# Design review: a nanobody against succinate dehydrogenase assembly factor 2

The target is mitochondrial succinate dehydrogenase assembly factor 2.

Target sequence: FPNYKERQNEEPEDLKARLVYQSRKRGTLEIGLLLSTFASKFLPTMTDEQLKDYDQLINKPGNEWDLYYWIIGSKPTPDEFNTPVMTLLRTFAMNEQKELRITQPALEEK

Starting nanobody, numbered sequentially along the chain: QVQLQESGGGLVQAGGSLRLSCAASGSTIRKHLIGWYRQAPGKQREFVAISYTGNIMYAGSVKGRFTISRDNAKNTVYLQMNSLEPEDTAVYYCNVIVGRDSYWGQGTQVTVSA

Predicted starting complex, target first:
């Protein structure tokens, strides 16, 4: 099952540019907005290790909706993807949702 | 095993300041994701601040008033809380993530009186 392949000898700036592009090119508006805003804010100061983790996180899952459900907490995150970058991304997603609710009427069920 | 111990909580007047400390043992905090969370009575634990290798994020309710920092030589995480409001009253918890493991302290009470 060779679905994901790491880029070899990719320069850090090319890696960042590719990940920004891939964050914006998603199959749904929800995931694209989340990942593009996250990438804009955090990729510029990520270490190479963090960029590699992000690369795997957004490119390795076979189902884009599973990635979204892991981030918002609707499904358990597989151990493979449960890294500090996922924690940063999950926290960012939840923090952005709070800010949107402050500007819009919203109800929380349960 | 990483162990975290918070201190520096207490009772303070609105508008005042407190500095929370979180001493870590069992692993260095250098290069790890560190964070502060809080839980008010009857509410779920909520995010306050995260720091991960120069990436810092604050909850909107504390941005501009609270500052997370670390001192790697003392293996200690700090939360400087300025312009405190009664709504900041909560138990504050320190968090460190090492690999896939999340470690929490026992919490320190912060009470802000009007």
């Amino acid at each position: 099952f060779p679905n994901y392949k790491e880029r070899q000898n990719e320069e850090p700036e090319d890696l960042k540019a590719r990940l920004v592009y891939q964050s914006r090119k998603r199959g749904t508006l929800e995931i694209g907005l989340l990942l593009s805003t996250f990438a804009s804010k955090f990729l510029p100061t990520m270490t190479d290790e963090q960029l590699k983790d992000y690369d795997q996180l957004i490119n390795k899952p076979g189902n884009e909706w599973d990635l979204y459900y892991w981030i918002i907490g609707s499904k358990p995150t597989p151990d493979e993807f449960n890294t500090p970058v996922m924690t940063l991304l999950r926290t960012f997603a939840m923090n952005e949702q709070k800010e949107l609710r402050i500007t819009q009427p919203a109800l929380e069920e349960k | 095993q990483v162990q975290l111990q918070e201190s520096g909580g207490g009772l303070v007047q609105a508008g005042g300041s407190l500095r929370l400390s979180c001493a870590a043992s069992g692993s260095t905090i250098r290069k790890h994701l560190i964070g502060w969370y809080r839980q008010a009575p009857g509410k779920q634990r909520e995010f306050v601040a995260i720091s991960y290798t120069g990436n810092i994020m604050y909850a909107g309710s504390v941005k501009g008033r609270f500052t997370i920092s670390r001192d790697n030589a003392k293996n200690t995480v700090y939360l400087q809380m300025n312009s405190l409001e009664p709504e900041d009253t909560a138990v504050y918890y320190c968090n460190v993530i090492v690999g896939r493991d999340s470690y929490w302290g026992q919490g320190t009470q912060v009470t802000v009186s009007a």

All structures and outcomes here are computed predictions, and none has been measured.

## 1. Positions 53 and 55

With T to I at position 53 and N to L at position 55, the binder plausibly binds about as well as the starting baseline. In CDR2, T53 hydrogen-bonds to target Q50, while N55 touches target F42 and hydrogen-bonds to T45. The replacements lie against target T47 (I53) and F42, T45 and M46 (L55). The binder's backbone now bonds to Q50 and T45, which may offset the lost polar side chains. Neither change is kept.

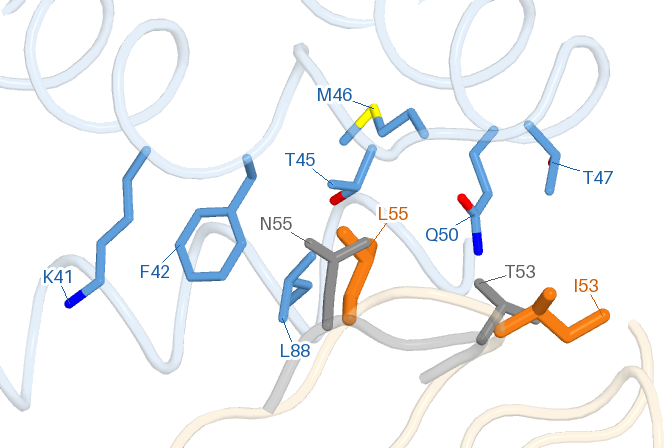
T53I and N55L near target F42, T45, M46, T47 and Q50, with old side chains gray, new ones orange and target residues blue. In every panel, a dashed line is a polar contact in that particular model; some don't hold up in repeat predictions, and the text doesn't count them.

## 2. Position 33

Swapping L to N at position 33 is predicted to leave a far weaker binder. L33, in CDR1, rests against P84 and T87 on a target helix, whereas the variant has no reliable placement. A polar amide is probably a poor substitute for leucine against proline's ring and threonine's methyl group. L33 stays.

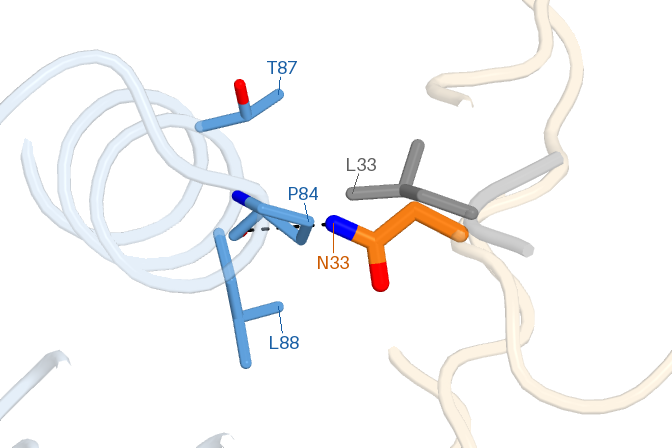
L33N beside target P84, T87 and L88.

## 3. Position 99

Carrying G to L at position 99, the binder is expected to bind worse than the baseline. Either residue at this CDR3 position only grazes target P84, and binder R100 gains a hydrogen bond to the backbone of target E80. These contacts do not explain the loss, though the loop may need glycine's flexibility. G99 stays.

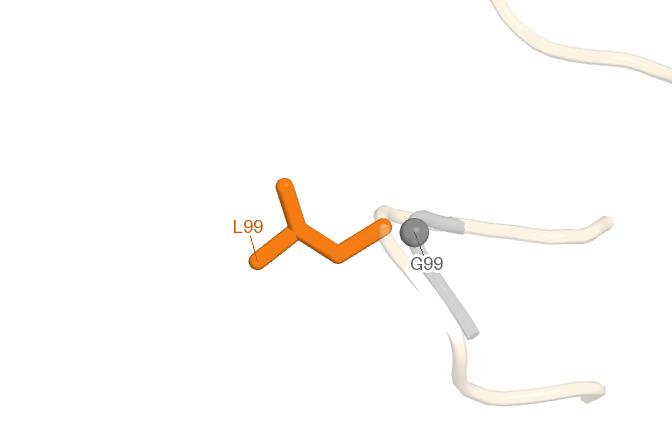
G99L, with no target residue close enough to draw.

## 4. Positions 55 and 97

Predicted affinity is compromised by N to G at position 55 together with I to L at position 97. Glycine removes the side chain that meets target F42 and T45, and leucine reshapes the CDR3 residue lying against target T87. The variant's pose is uncertain, so either change could be responsible. Both are dropped.

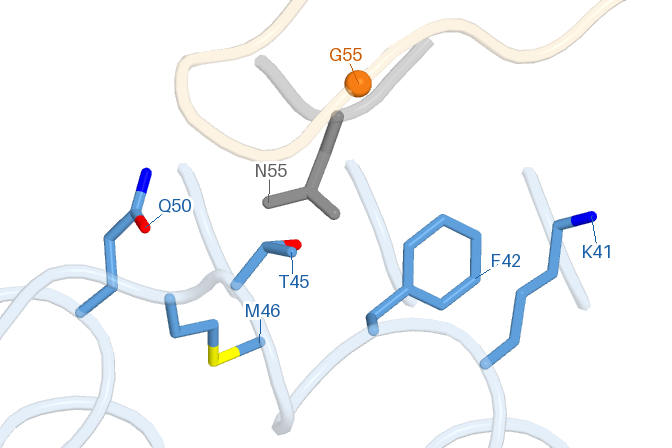
N55G near target F42, T45, M46 and Q50.

## 5. Position 97

I to Q at position 97 is likely an improvement. Isoleucine offers only a nonpolar contact with target T87. Glutamine hydrogen-bonds to T87 and to the backbone of target N82, and also lies against P84, while binder R100 gains contact with target E80. The longer, polar side chain seems well suited to this junction of loop and helix. Q97 enters the baseline.

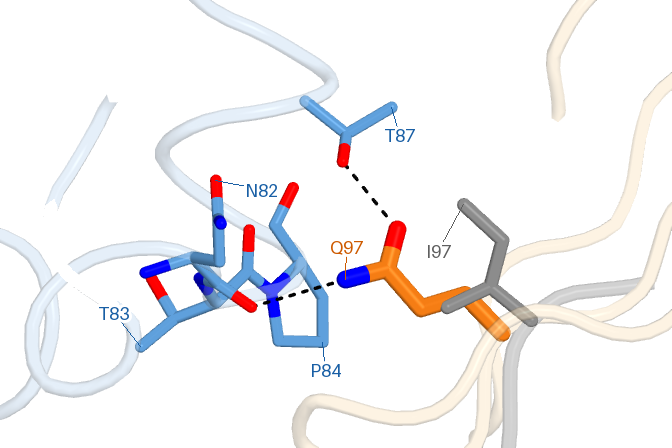
I97Q among target N82, T83, P84 and T87.

## 6. Position 52

With Y to R at position 52, the binder plausibly binds far worse. The CDR2 tyrosine sits against target Q50, P84 and V85, and the arginine variant cannot be placed with confidence. A long, charged side chain may be hard to accommodate in this partly nonpolar site. Y52 stays.

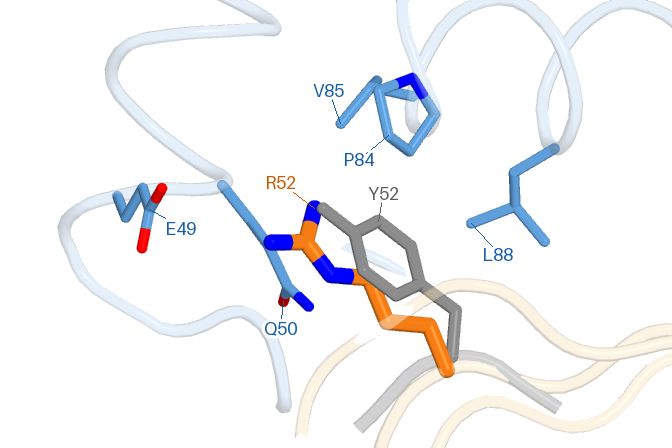
Y52R, laid onto the baseline's pose, near target Q50, P84, V85 and L88.

## 7. Positions 33 and 53

Swapping L to S at position 33 and T to Q at position 53 gives a much weaker binder in the prediction. The original residues meet target P84 and T87 (L33) and T47 and Q50 (T53), but the variant has no dependable pose. Trial 2 makes the loss of leucine the natural suspect, although Q53 may contribute. Neither change is kept.

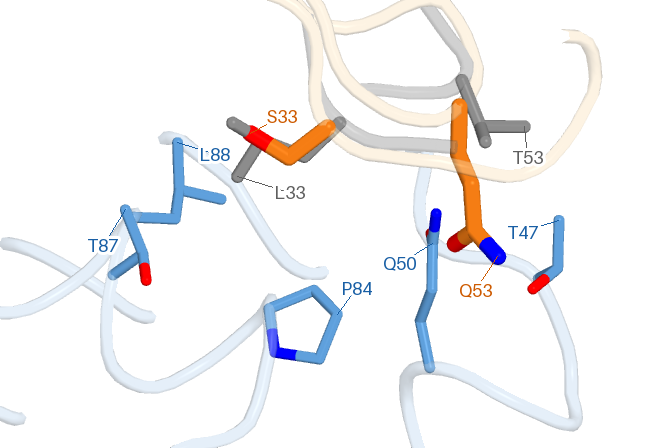
L33S and T53Q, laid onto the baseline's pose, near target T47, Q50, P84, T87 and L88.

## 8. Positions 97 and 100

Carrying Q to L at position 97 and R to K at position 100, the binder is modelled as binding far worse than the baseline. L97 still touches target P84 and T87 but cannot make glutamine's hydrogen bonds to N82 and T87. R100 lies against target D79 and E80, whereas K100 forms a salt bridge with D79. That bridge apparently cannot make up for the lost bonds, though this pair alone cannot assign the cause. Both changes are dropped.

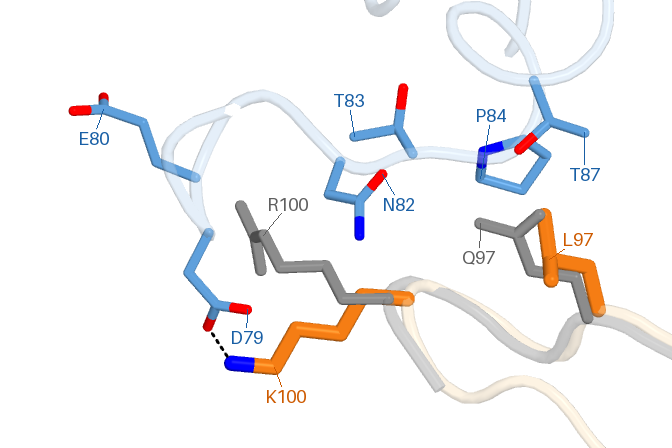
Q97L and R100K near target D79, E80, N82, P84 and T87.

## 9. Position 54

Predicted affinity is essentially unaltered by G to N at position 54. This CDR2 position only brushes target T45 with either residue, so the added amide appears to find nothing useful to do. G54 stays.

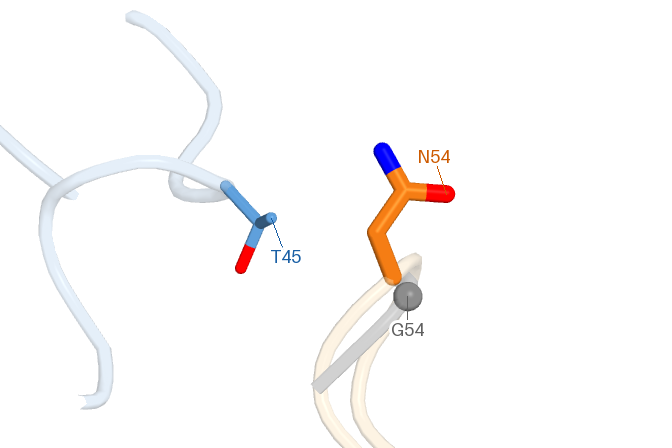
G54N beside target T45.

## 10. Positions 30 and 101

R to S at position 30 with D to R at position 101 is likely a wash. Neither position, in CDR1 and CDR3 respectively, holds a lasting contact with the target before or after, which may be why their charges can be altered so freely. The baseline stands.

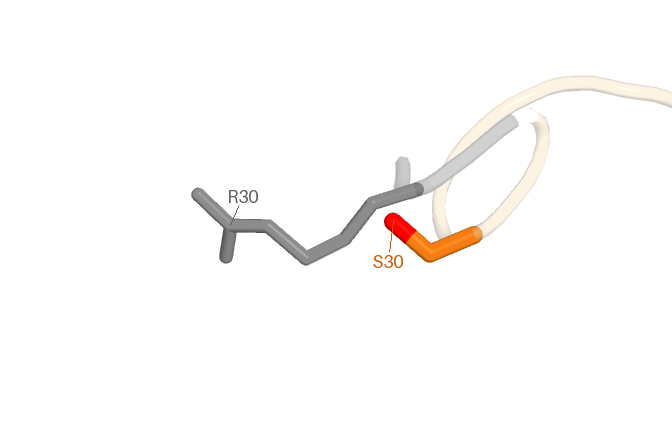
R30S, with no target residue close enough to draw.

## 11. Positions 58 and 59

With Y to F at position 58 and A to G at position 59, the binder plausibly binds about the same. Position 58 hydrogen-bonds to target N95 through its backbone, which phenylalanine does equally well. Position 59 hardly reaches N95 in either form. Neither change is kept.

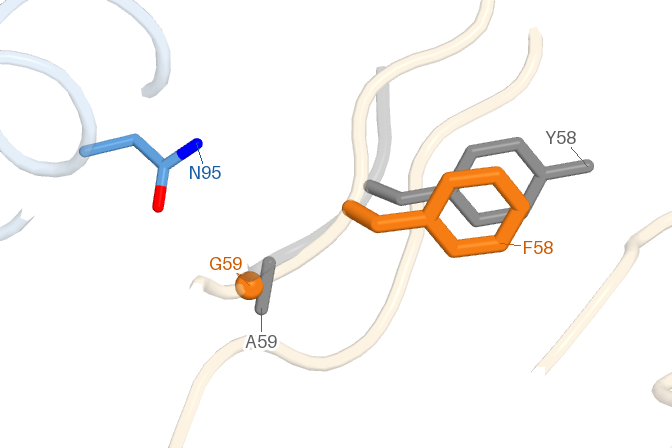
Y58F and A59G beside target N95.

## 12. Positions 55 and 100

Swapping N to Q at position 55 and R to I at position 100 should leave about as good a binder, by prediction. Q55 retains asparagine's contacts and adds target L88 and hydrogen bonds to the backbone of F42 and T45. I100 touches target D79 and N82 in place of D79 and E80, and binder T53 now bonds to target Q50 through its backbone. The extra bonds bring no net gain, and both changes are dropped.

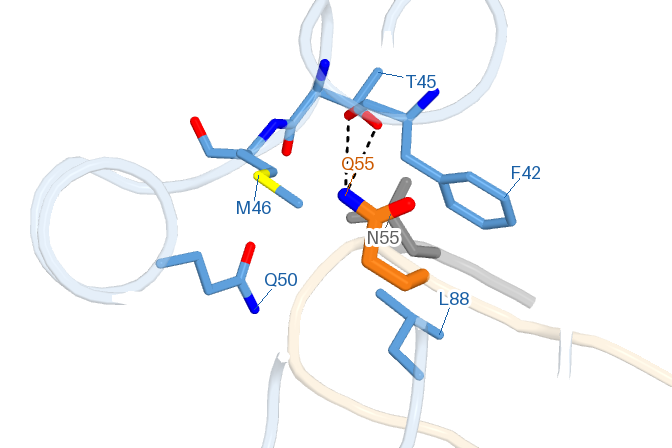
N55Q among target F42, T45, M46, Q50 and L88.

## 13. Positions 33 and 100

Carrying L to F at position 33 and R to S at position 100, the binder is predicted to bind far worse than the baseline. F33 keeps target T87 but loses P84, and binder M57 loses target L88. S100 only skims target D79 and N82. The bulky ring may disturb the fit, in line with earlier losses at position 33, but serine's share is unknown. Neither change is kept.

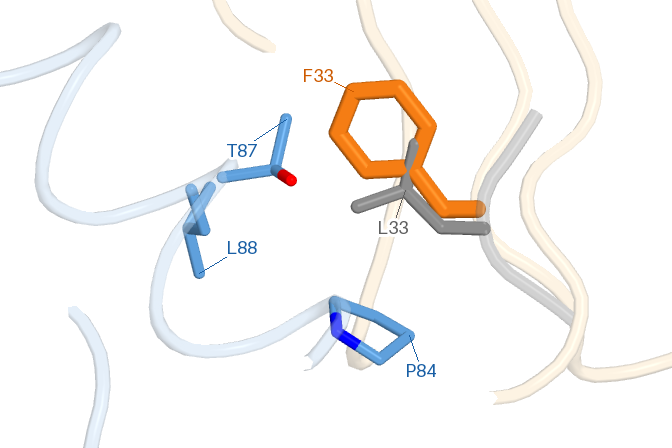
L33F beside target P84, T87 and L88.

## 14. Position 52

Predicted affinity holds roughly steady with Y to N at position 52. Asparagine gives up target P84 and V85, but hydrogen-bonds to Q50 and touches L88. Binder L33 also reaches L88, and binder T53 trades its bond to Q50 for one to the backbone of target T45. A ring thus seems dispensable, and arginine's trouble in trial 6 may be its charge or length. Y52 stays.

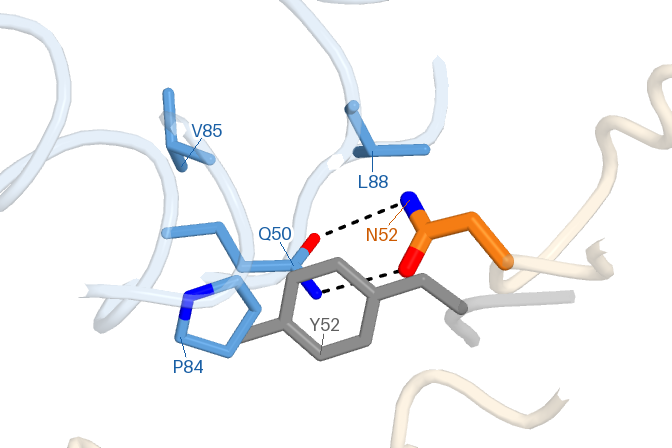
Y52N among target Q50, P84, V85 and L88.

## 15. Position 58

Y to T at position 58 is likely to make little difference. The backbone hydrogen bond to target N95 survives, as it does with phenylalanine, suggesting that this side chain contributes little. Y58 stays.

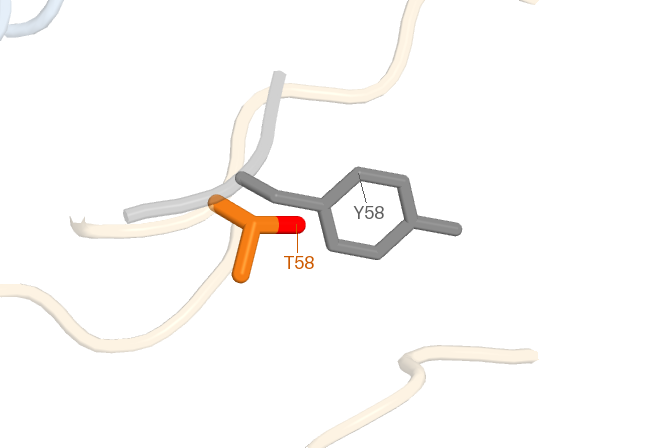
Y58T, with no target residue close enough to draw.

## 16. Position 59

With A to F at position 59, the binder plausibly binds much like the baseline. Alanine scarcely meets target N95, while phenylalanine reaches target K98. Contact with a flexible lysine at the edge of the site is probably worth little. A59 stays.

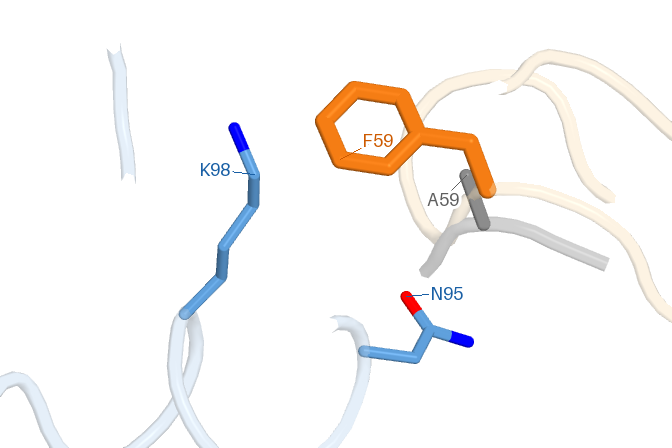
A59F near target N95 and K98.

## 17. Position 100

Swapping R to K at position 100 is expected to leave a comparable binder. Lysine keeps the positive charge and touches target E80 and T83 in place of D79 and E80. Since this change is tolerated alone, the large loss in trial 8 points to leucine replacing Q97. R100 stays.

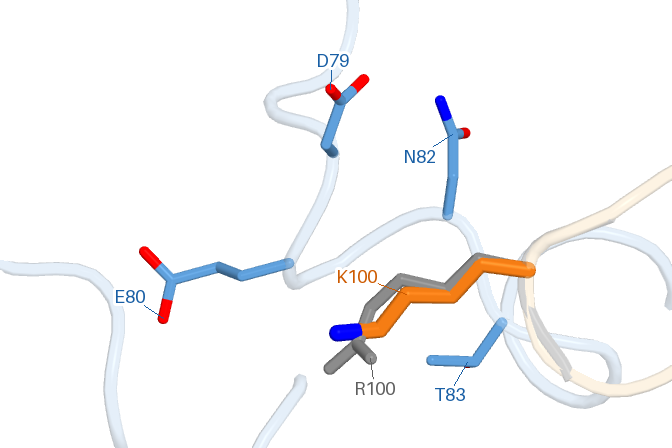
R100K near target D79, E80, N82 and T83.

## 18. Positions 55 and 98

Carrying N to I at position 55 and V to P at position 98, the binder is predicted to bind better than the baseline. I55 gives up the hydrogen bond to target T45 and nestles against F42, M46 and L88. Binder L33 and Y52 also reach L88, and binder T53 bonds to target Q50 through its backbone.

Position 98 has no lasting target contact with either residue, but proline could stiffen CDR3. Better nonpolar packing is also plausible, although leucine at 55 brings no net gain in trial 1. Neither change is tested alone, so the credit cannot be divided. Both enter the baseline.

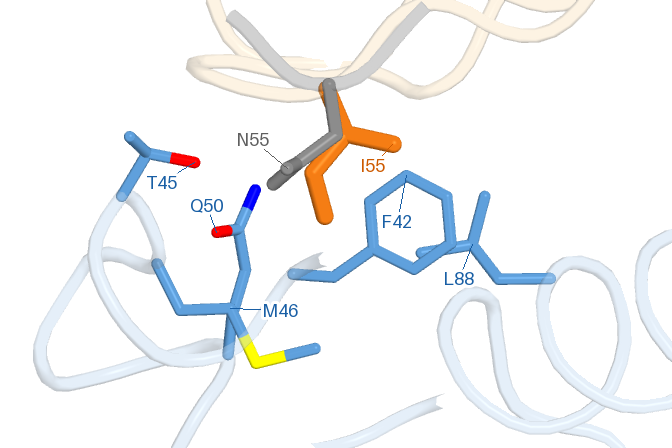
N55I among target F42, T45, M46, Q50 and L88.

## What this target wants

The best design comes from trial 18 and differs from the start by N to I at position 55, I to Q at position 97 and V to P at position 98. It is predicted to bind far better than the start, with a confidently modelled interface.

Final sequence: QVQLQESGGGLVQAGGSLRLSCAASGSTIRKHLIGWYRQAPGKQREFVAISYTGIIMYAGSVKGRFTISRDNAKNTVYLQMNSLEPEDTAVYYCNVQPGRDSYWGQGTQVTVSA

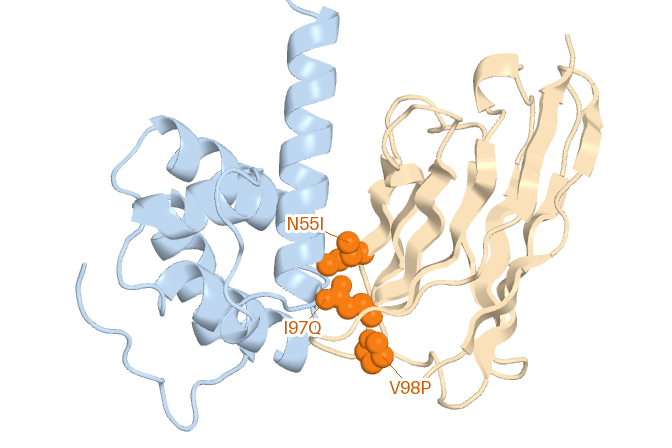
The final complex, with the target pale blue, the binder pale orange and side chains that differ from the start as orange spheres.

The predictions favor nonpolar cover for the target's helical surface. Binder L33 meets P84, T87 and L88, and every variant replacing it fares far worse, so a medium aliphatic side chain looks safest. Binder I55 and M57 cover target F42 and L88, with M57 extending to T91 and F92. Framework residues F47 and I50 also meet target T91. Positions 47, 50 and 57 are never varied, so their preferences remain untested.

At binder position 97, the predictions favor glutamine, which can hydrogen-bond to target T87 while resting against P84. Position 52 accepts neutral tyrosine or asparagine beside target Q50. I55 and P98 are supported only as a pair.

In the final design, binder positions 53, 54 and 58 hydrogen-bond through their backbones to target Q50, T45 and N95, and each tolerates some side-chain variation. The changes tried at 30, 59 and 101, and lysine or isoleucine at 100, offer no evident gain. The predictions argue against polar or bulky replacements for L33, arginine at 52, and leucine at 97 or 99.